Binder mutations against the epsilon subunit of CO dehydrogenase/acetyl-CoA synthase

Our target is subunit epsilon of the CO dehydrogenase/acetyl-CoA synthase complex from Euryarchaeota: MAKPYFPGNVPGIKTALAVTPKQAAKIIKKAKRRIVITGSQLQEVEEAIKLADGALVVAPRTLPKFKEKGAHPVSMNKVNITNLLRDASQWHGLDGKGPYDLAIYMGSPYYFESQMLSCLKHFSSCKTIAVSRFYQPNATYSLDNMKEDKWKKALADLVKFMEE

Our starting design is an 87-residue minibinder: GFLVVVAYNGVRFILLRDDDDPDNNVYVYIFDLKNGKMYIDKIPVDPDGRRTARRVKRSVRRARRQGYDISDELLREIDRAIDEVFQ

Backbone model:
Amino acid sequence: MAKPYFPGNVPGIKTALAVTPKQAAKIIKKAKRRIVITGSQLQEVEEAIKLADGALVVAPRTLPKFKEKGAHPVSMNKVNITNLLRDASQWHGLDGKGPYDLAIYMGSPYYFESQMLSCLKHFSSCKTIAVSRFYQPNATYSLDNMKEDKWKKALADLVKFMEE
Amino acid sequence: GFLVVVAYNGVRFILLRDDDDPDNNVYVYIFDLKNGKMYIDKIPVDPDGRRTARRVKRSVRRARRQGYDISDELLREIDRAIDEVFQ
Repeated sequence: MAKPYFPGNVPGIKTALAVTPKQAAKIIKKAKRRIVITGSQLQEVEEAIKLADGALVVAPRTLPKFKEKGAHPVSMNKVNITNLLRDASQWHGLDGKGPYDLAIYMGSPYYFESQMLSCLKHFSSCKTIAVSRFYQPNATYSLDNMKEDKWKKALADLVKFMEE
Repeated sequence: GFLVVVAYNGVRFILLRDDDDPDNNVYVYIFDLKNGKMYIDKIPVDPDGRRTARRVKRSVRRARRQGYDISDELLREIDRAIDEVFQ
């Protein structure tokens, strides 16, 4: 069943720019240092691995799924990683080489993810992109709302455009 | 898991629990959007929900003592929301 859009999550004048998969790929490729953050609702594990450029943080209960695909992500809950991203002056990244300028959020429960995005929007310079079936107004960029049957193709297209 | 949001006059209280958190914590946020600051606290969930509720209320009051602009009206609504979650 499709999740309804919730007007209470609409931010003020700084709503996310809705982007196509091709536009999202362009944004992601332009980032100096990007990080991918996945939640427990994500089914497309391989695509998330491909979007990561060595910086992947996964929900703790999902760690085995990523290991089965040969990945070596960091396991951390969404609140903790979001709080680290918020404080770029204190946190130097998963590898100690500096902060990230783009955080890619995928597969977390909508309302939960919306508050994490809001945290970064209001208290950090880190830009965000929501790669999800549902538009996230609190991100910097977001894929637009789409039906479930369109989602898998949209994500596959995004990954394809990353390779072009 | 759960999410509660109570907001008034540029201050947002957020209470959330992530089913994926193996440590079984509840997180308290206060976003003070007018002053550009935020409060966060991590509270272990107690089997006695009333104890958890009491600890969350104490955390909110700590944020208020630290200068977060939580009016008495907002505090009453926050307390009501906390009680509803942990009843």

The site is mostly helical. The binder's four strands lie across target residues V79, F112, M116, C119 and F123, a nonpolar surface bordered by N83, R86, Q115 and S118. Binder loop residues D18 to P22 reach a more polar area around target S40, R61, N77 and K78.

All structures and binding effects here are computed estimates, untested by experiment. Each mutant is made from and compared with the reference, the best design so far.

What happens with R12->H, in the binder's second strand?

Prediction: Binding is expected to be reduced. Arginine hydrogen-bonds to target Q115 and S118, whereas histidine only rests against Q115, probably lacking the reach. The pose shifts, and binder L3, I14 and L16 lose packing while F2 and Y29 find new contacts.

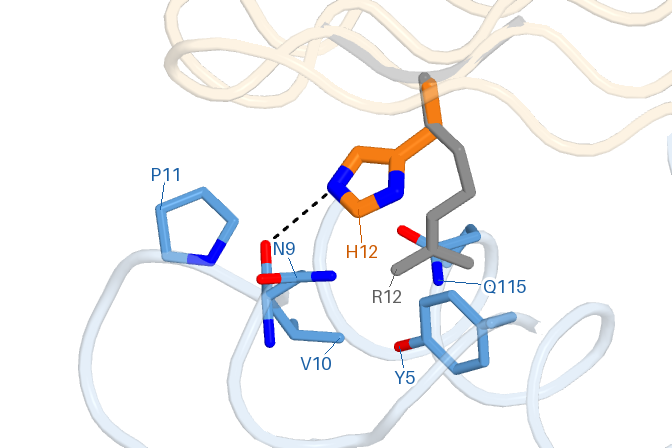
R12->H near target N9, V10 and Q115, with the old binder laid onto the new pose, the old side chain gray, the new orange and target residues blue. The close-ups each come from a single predicted structure, whose polar contacts are dashed; the description keeps to bonds found in a majority of the models.

How about L16->F/D18->H, in the second strand and the following loop?

Prediction: This is a poorer predicted binder. Position 16 still meets target F112, but position 18 trades its F112 packing and K78 salt bridge for contact with target R61, in a different pose. The lost charge may matter, though the mutations cannot be separated.

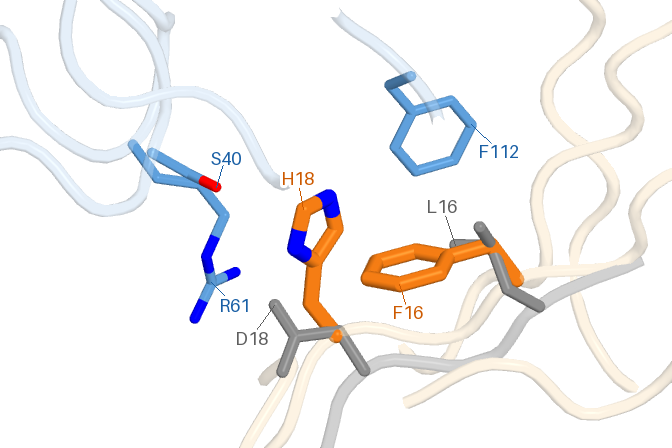
L16->F/D18->H near target S40, R61 and F112, with the old binder superimposed on the new pose.

What does the loop mutation D20->M do?

Prediction: It is predicted to impair binding severely. Aspartate hydrogen-bonds to target S40, lies against A59 and forms a salt bridge with K78. The mutant has no reliable pose, plausibly because uncharged methionine cannot replace those polar interactions.

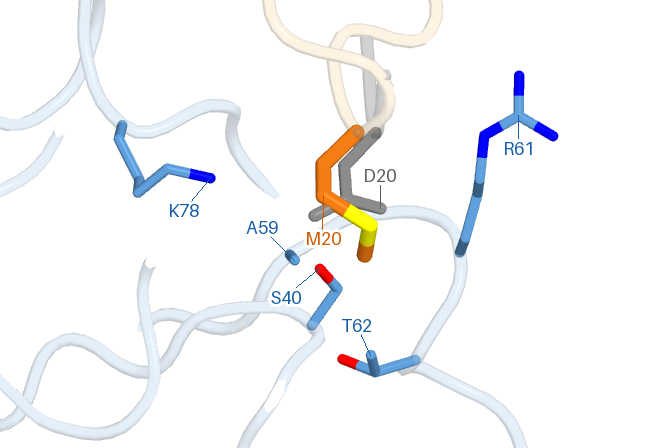
D20->M overlaid on the earlier pose, near target S40, A59 and K78.

And M38->W, in the fourth strand?

Prediction: Predicted binding is greatly reduced. Flexible methionine fits against target R86, C119 and F123. A rigid indole may be too bulky there, although the mutant cannot be placed well enough to tell.

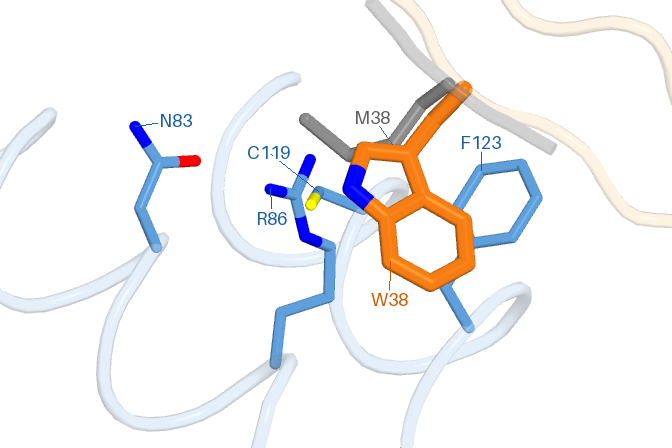
M38->W with target N83, R86, C119 and F123.

What follows from two loop mutations, D18->W/L33->M?

Prediction: The pair is computed to be highly unfavorable, and no dependable pose emerges. In the reference, D18 pairs with target K78 and L33 touches target H122. Tryptophan cannot keep the salt bridge, but either mutation could contribute.

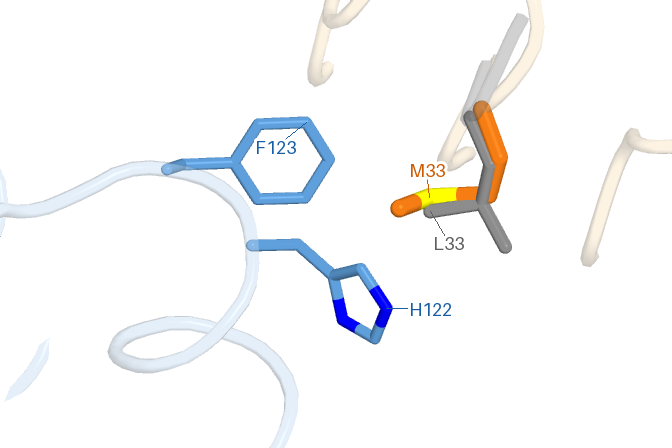
L33->M on the earlier pose, beside target H122 and F123.

How does L3->V, in the first strand, fare?

Prediction: It is predicted to improve binding. Valine keeps leucine's contacts with target Y111 and Q115 and adds F112. Binder L16 gains packing on target Q115, while binder R12 loses its hydrogen bond there. Perhaps a shorter side chain lets the sheet settle better. This mutant becomes the reference.

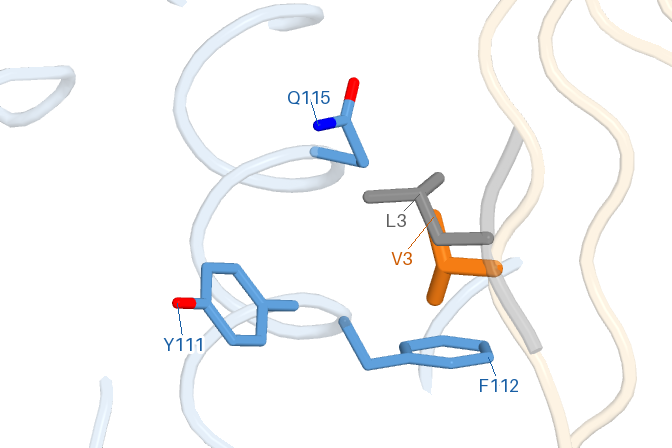
L3->V with target Y111, F112 and Q115.

What would you expect of Y29->E/M38->G, in the third and fourth strands?

Prediction: This is a far poorer predicted binder, with no trustworthy pose. Y29 covers target V79, M116 and C119, and M38 covers target R86, C119 and F123. Substituting a charge and removing a side chain together probably strips away central nonpolar packing.

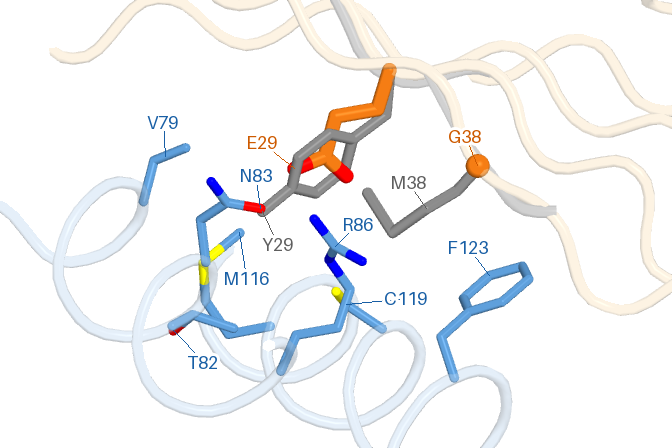
Y29->E/M38->G on the earlier pose, near target V79, R86, M116, C119 and F123.

What about D32->V, in the third strand?

Prediction: It is predicted to diminish binding sharply. D32 only grazes target F123, and the mutant's placement is uncertain, so the contacts do not explain the loss.

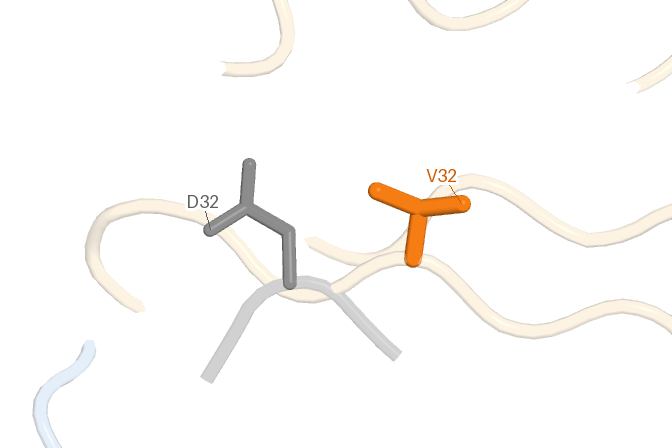
D32->V on the earlier pose, with no target residue close enough to draw.

Where does V3->A leave us?

Prediction: Predicted binding is essentially unchanged. Alanine keeps target Y111 but gives up F112 and Q115. Elsewhere, binder D20 gains contacts with target S40, and binder Y29 leaves target V79. These changes may offset each other. The reference keeps V3.

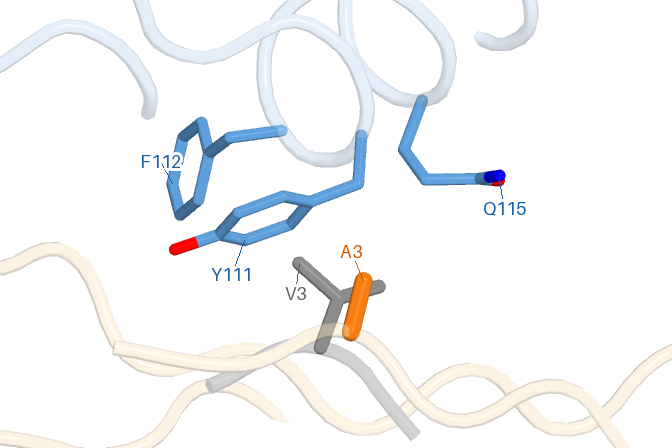
V3->A beside target Y111, F112 and Q115.

What is the effect of Y27->R, in the third strand?

Prediction: It is computed to be strongly unfavorable. Tyrosine hydrogen-bonds to target N77 and lies against V79. The mutant finds no convincing pose; arginine can donate hydrogen bonds, but is presumably a poor substitute for the ring.

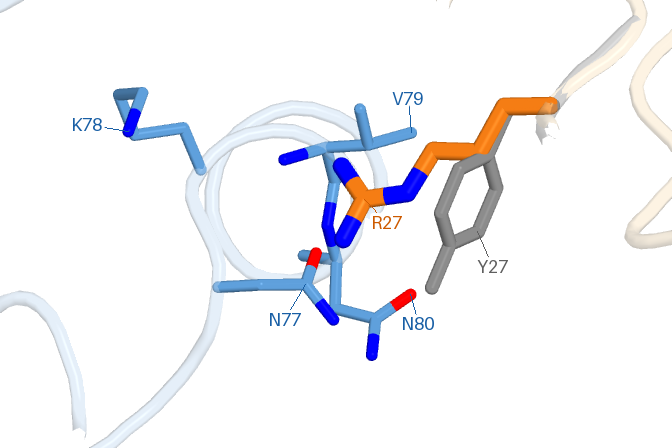
Y27->R on the earlier pose, near target N77, K78, V79 and N80.

How does I14->V, in the second strand, compare?

Prediction: It is a better predicted binder. Valine contacts target Q115, as isoleucine does. Binder R12 regains its hydrogen bond to that glutamine while binder L16 loses contact with it, suggesting that trimming a carbon lets the neighbors rearrange. V14 joins V3 in the reference.

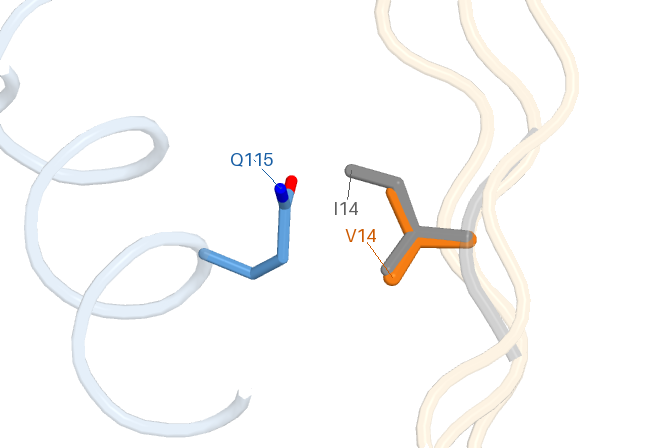
I14->V beside target Q115, with the old binder laid onto the new pose.

Back in the loop, what does D20->H do?

Prediction: Predicted binding falls steeply. Aspartate engages target S40, A59 and K78, and with histidine no pose is reliable. Since methionine behaves alike, this spot seems to need a small, negatively charged side chain.

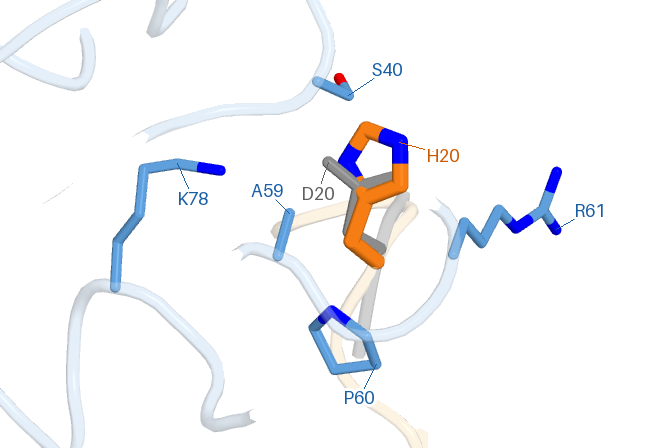
D20->H on the earlier pose, near target S40, A59 and K78.

What about R17->K/E77->K, in the binder's second strand and second helix?

Prediction: The pair is predicted to boost binding. Either residue at position 17 only brushes target F112, and binder position 77 has no consistent target contact before or after. The contacts do not explain the gain, and neither mutation can be credited alone. Both enter the reference.

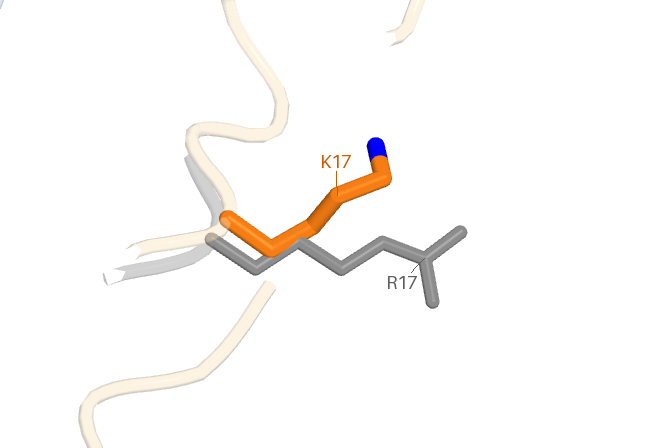
R17->K, with no target residue near enough to be shown.

How does K17->Y/M38->E fare?

Prediction: It is predicted to impair binding greatly. Position 17 remains marginal to the interface. E38 forms a salt bridge with target R86 and keeps F123, but loses C119. Binder D18 gains contacts, while binder L16 and Y29 leave target M116 and binder D20 loses its bond to target S40. The new charge pair apparently cannot offset these losses, though Y17 may share responsibility.

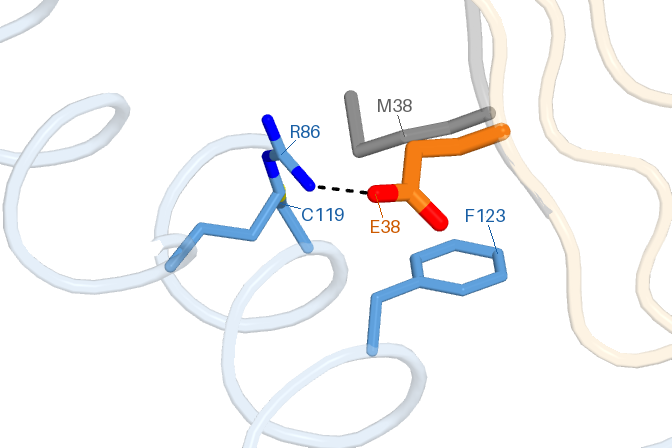
M38->E with target R86, C119 and F123.

What happens with D19->M, in the loop?

Prediction: Predicted binding is reduced. The hydrogen bond to target R61 survives, since it uses the binder's backbone. Binder V3 gains target Y111, but binder L16, Y27 and Y29 lose contacts with target M116, N80 and V79, respectively. The cost may therefore be indirect.

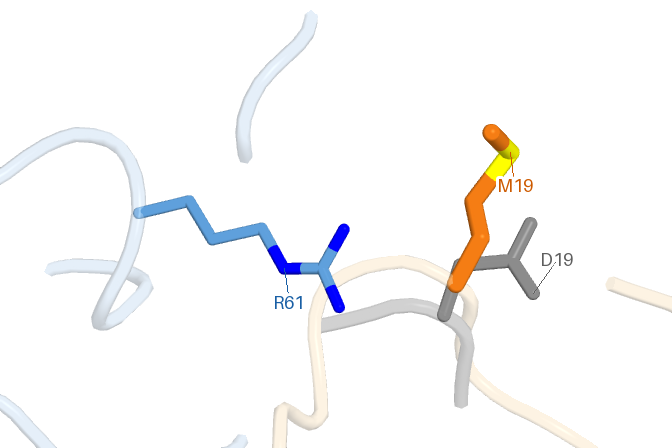
D19->M beside target R61.

And G36->P, in the fourth strand?

Prediction: This is a much poorer predicted binder. Glycine makes only glancing contact with target F123, and the mutant cannot be placed with confidence. Proline restricts the backbone and lacks an amide hydrogen, so it may distort the strand.

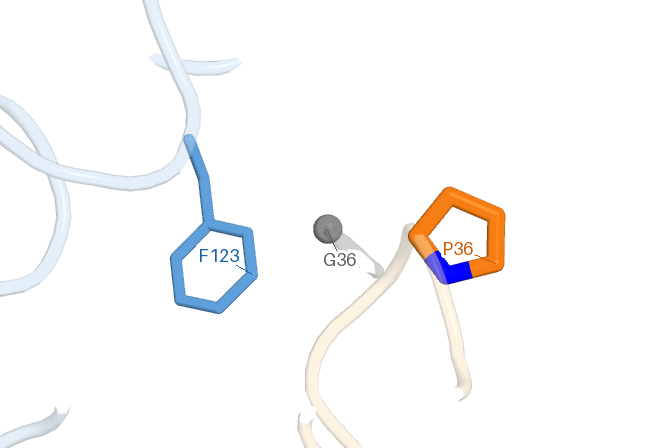
G36->P on the earlier pose, beside target F123.

What would you expect of V3->I?

Prediction: It is computed to be very unfavorable. In this reference V3 rests on target F112, whereas isoleucine meets Y111 and Q115. Binder L16 leaves target M116, and binder D18 and Y29 lose hydrogen bonds to the target's K78 backbone and N83, respectively. With leucine also below valine and alanine level with it, size seems to be the limit.

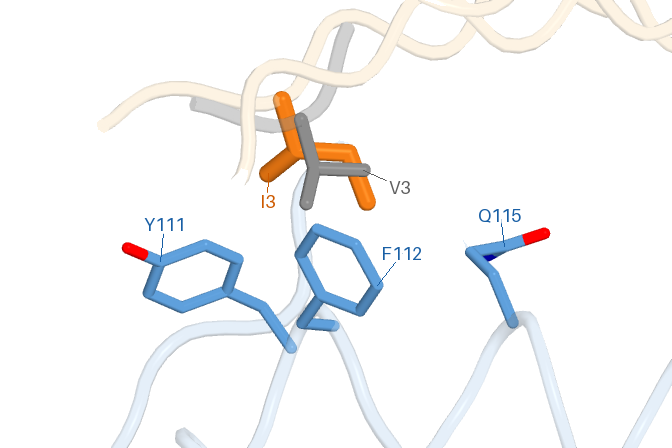
V3->I with target Y111, F112 and Q115.

What comes of V5->W/L16->A, in the first and second strands?

Prediction: The pair is predicted to diminish binding substantially. Binder position 5 moves from target Q115 to target Y5. A16 keeps target F112 but loses V79 and M116, and binder Y27 and Y29 lose hydrogen bonds to target N80 and N83. Added bulk in one place apparently does not replace packing removed in another.

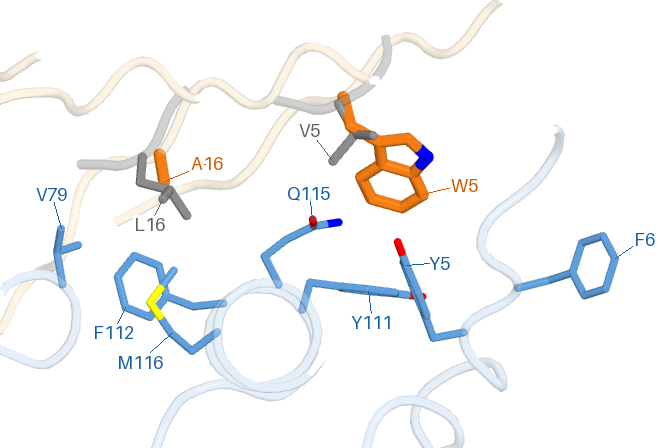
V5->W/L16->A near target Y5, V79, F112, Q115 and M116.

The best design overall, a far better predicted binder than the start, carries L3->V/I14->V/R17->K/E77->K: GFVVVVAYNGVRFVLLKDDDDPDNNVYVYIFDLKNGKMYIDKIPVDPDGRRTARRVKRSVRRARRQGYDISDELLRKIDRAIDEVFQ

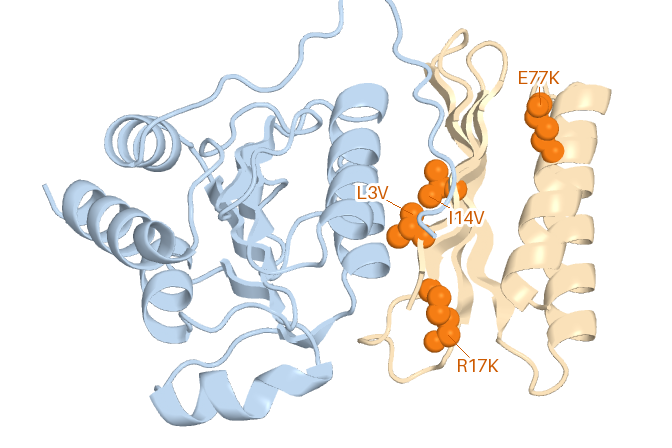
The whole final complex, target pale blue and binder pale orange, with side chains that differ from the start as orange spheres.

So what does this target want? The predictions favor a sheet presenting nonpolar and aromatic side chains, with binder L16, Y29, F31 and M38 covering target V79, F112, M116, C119 and F123. Around these they favor specific polar partners: aspartate at binder position 20 for target S40 and K78, tyrosine at 27 for target N77 and N80, and arginine at 12 for target Q115 and S118. Aspartate is also preferred at binder position 19 and probably at 18, which is changed only in pairs.

Near target F112 and Q115, the predictions favor compact binder residues: valine or alanine at 3, and valine at 14. The binder's K17 and K77 are favored together, for no evident reason. The things to avoid are larger side chains at binder position 3, tryptophan at 38, loss of the loop's negative charges and, probably, acids in the nonpolar center. Binder D32 and G36 are best kept too, although they scarcely meet the target.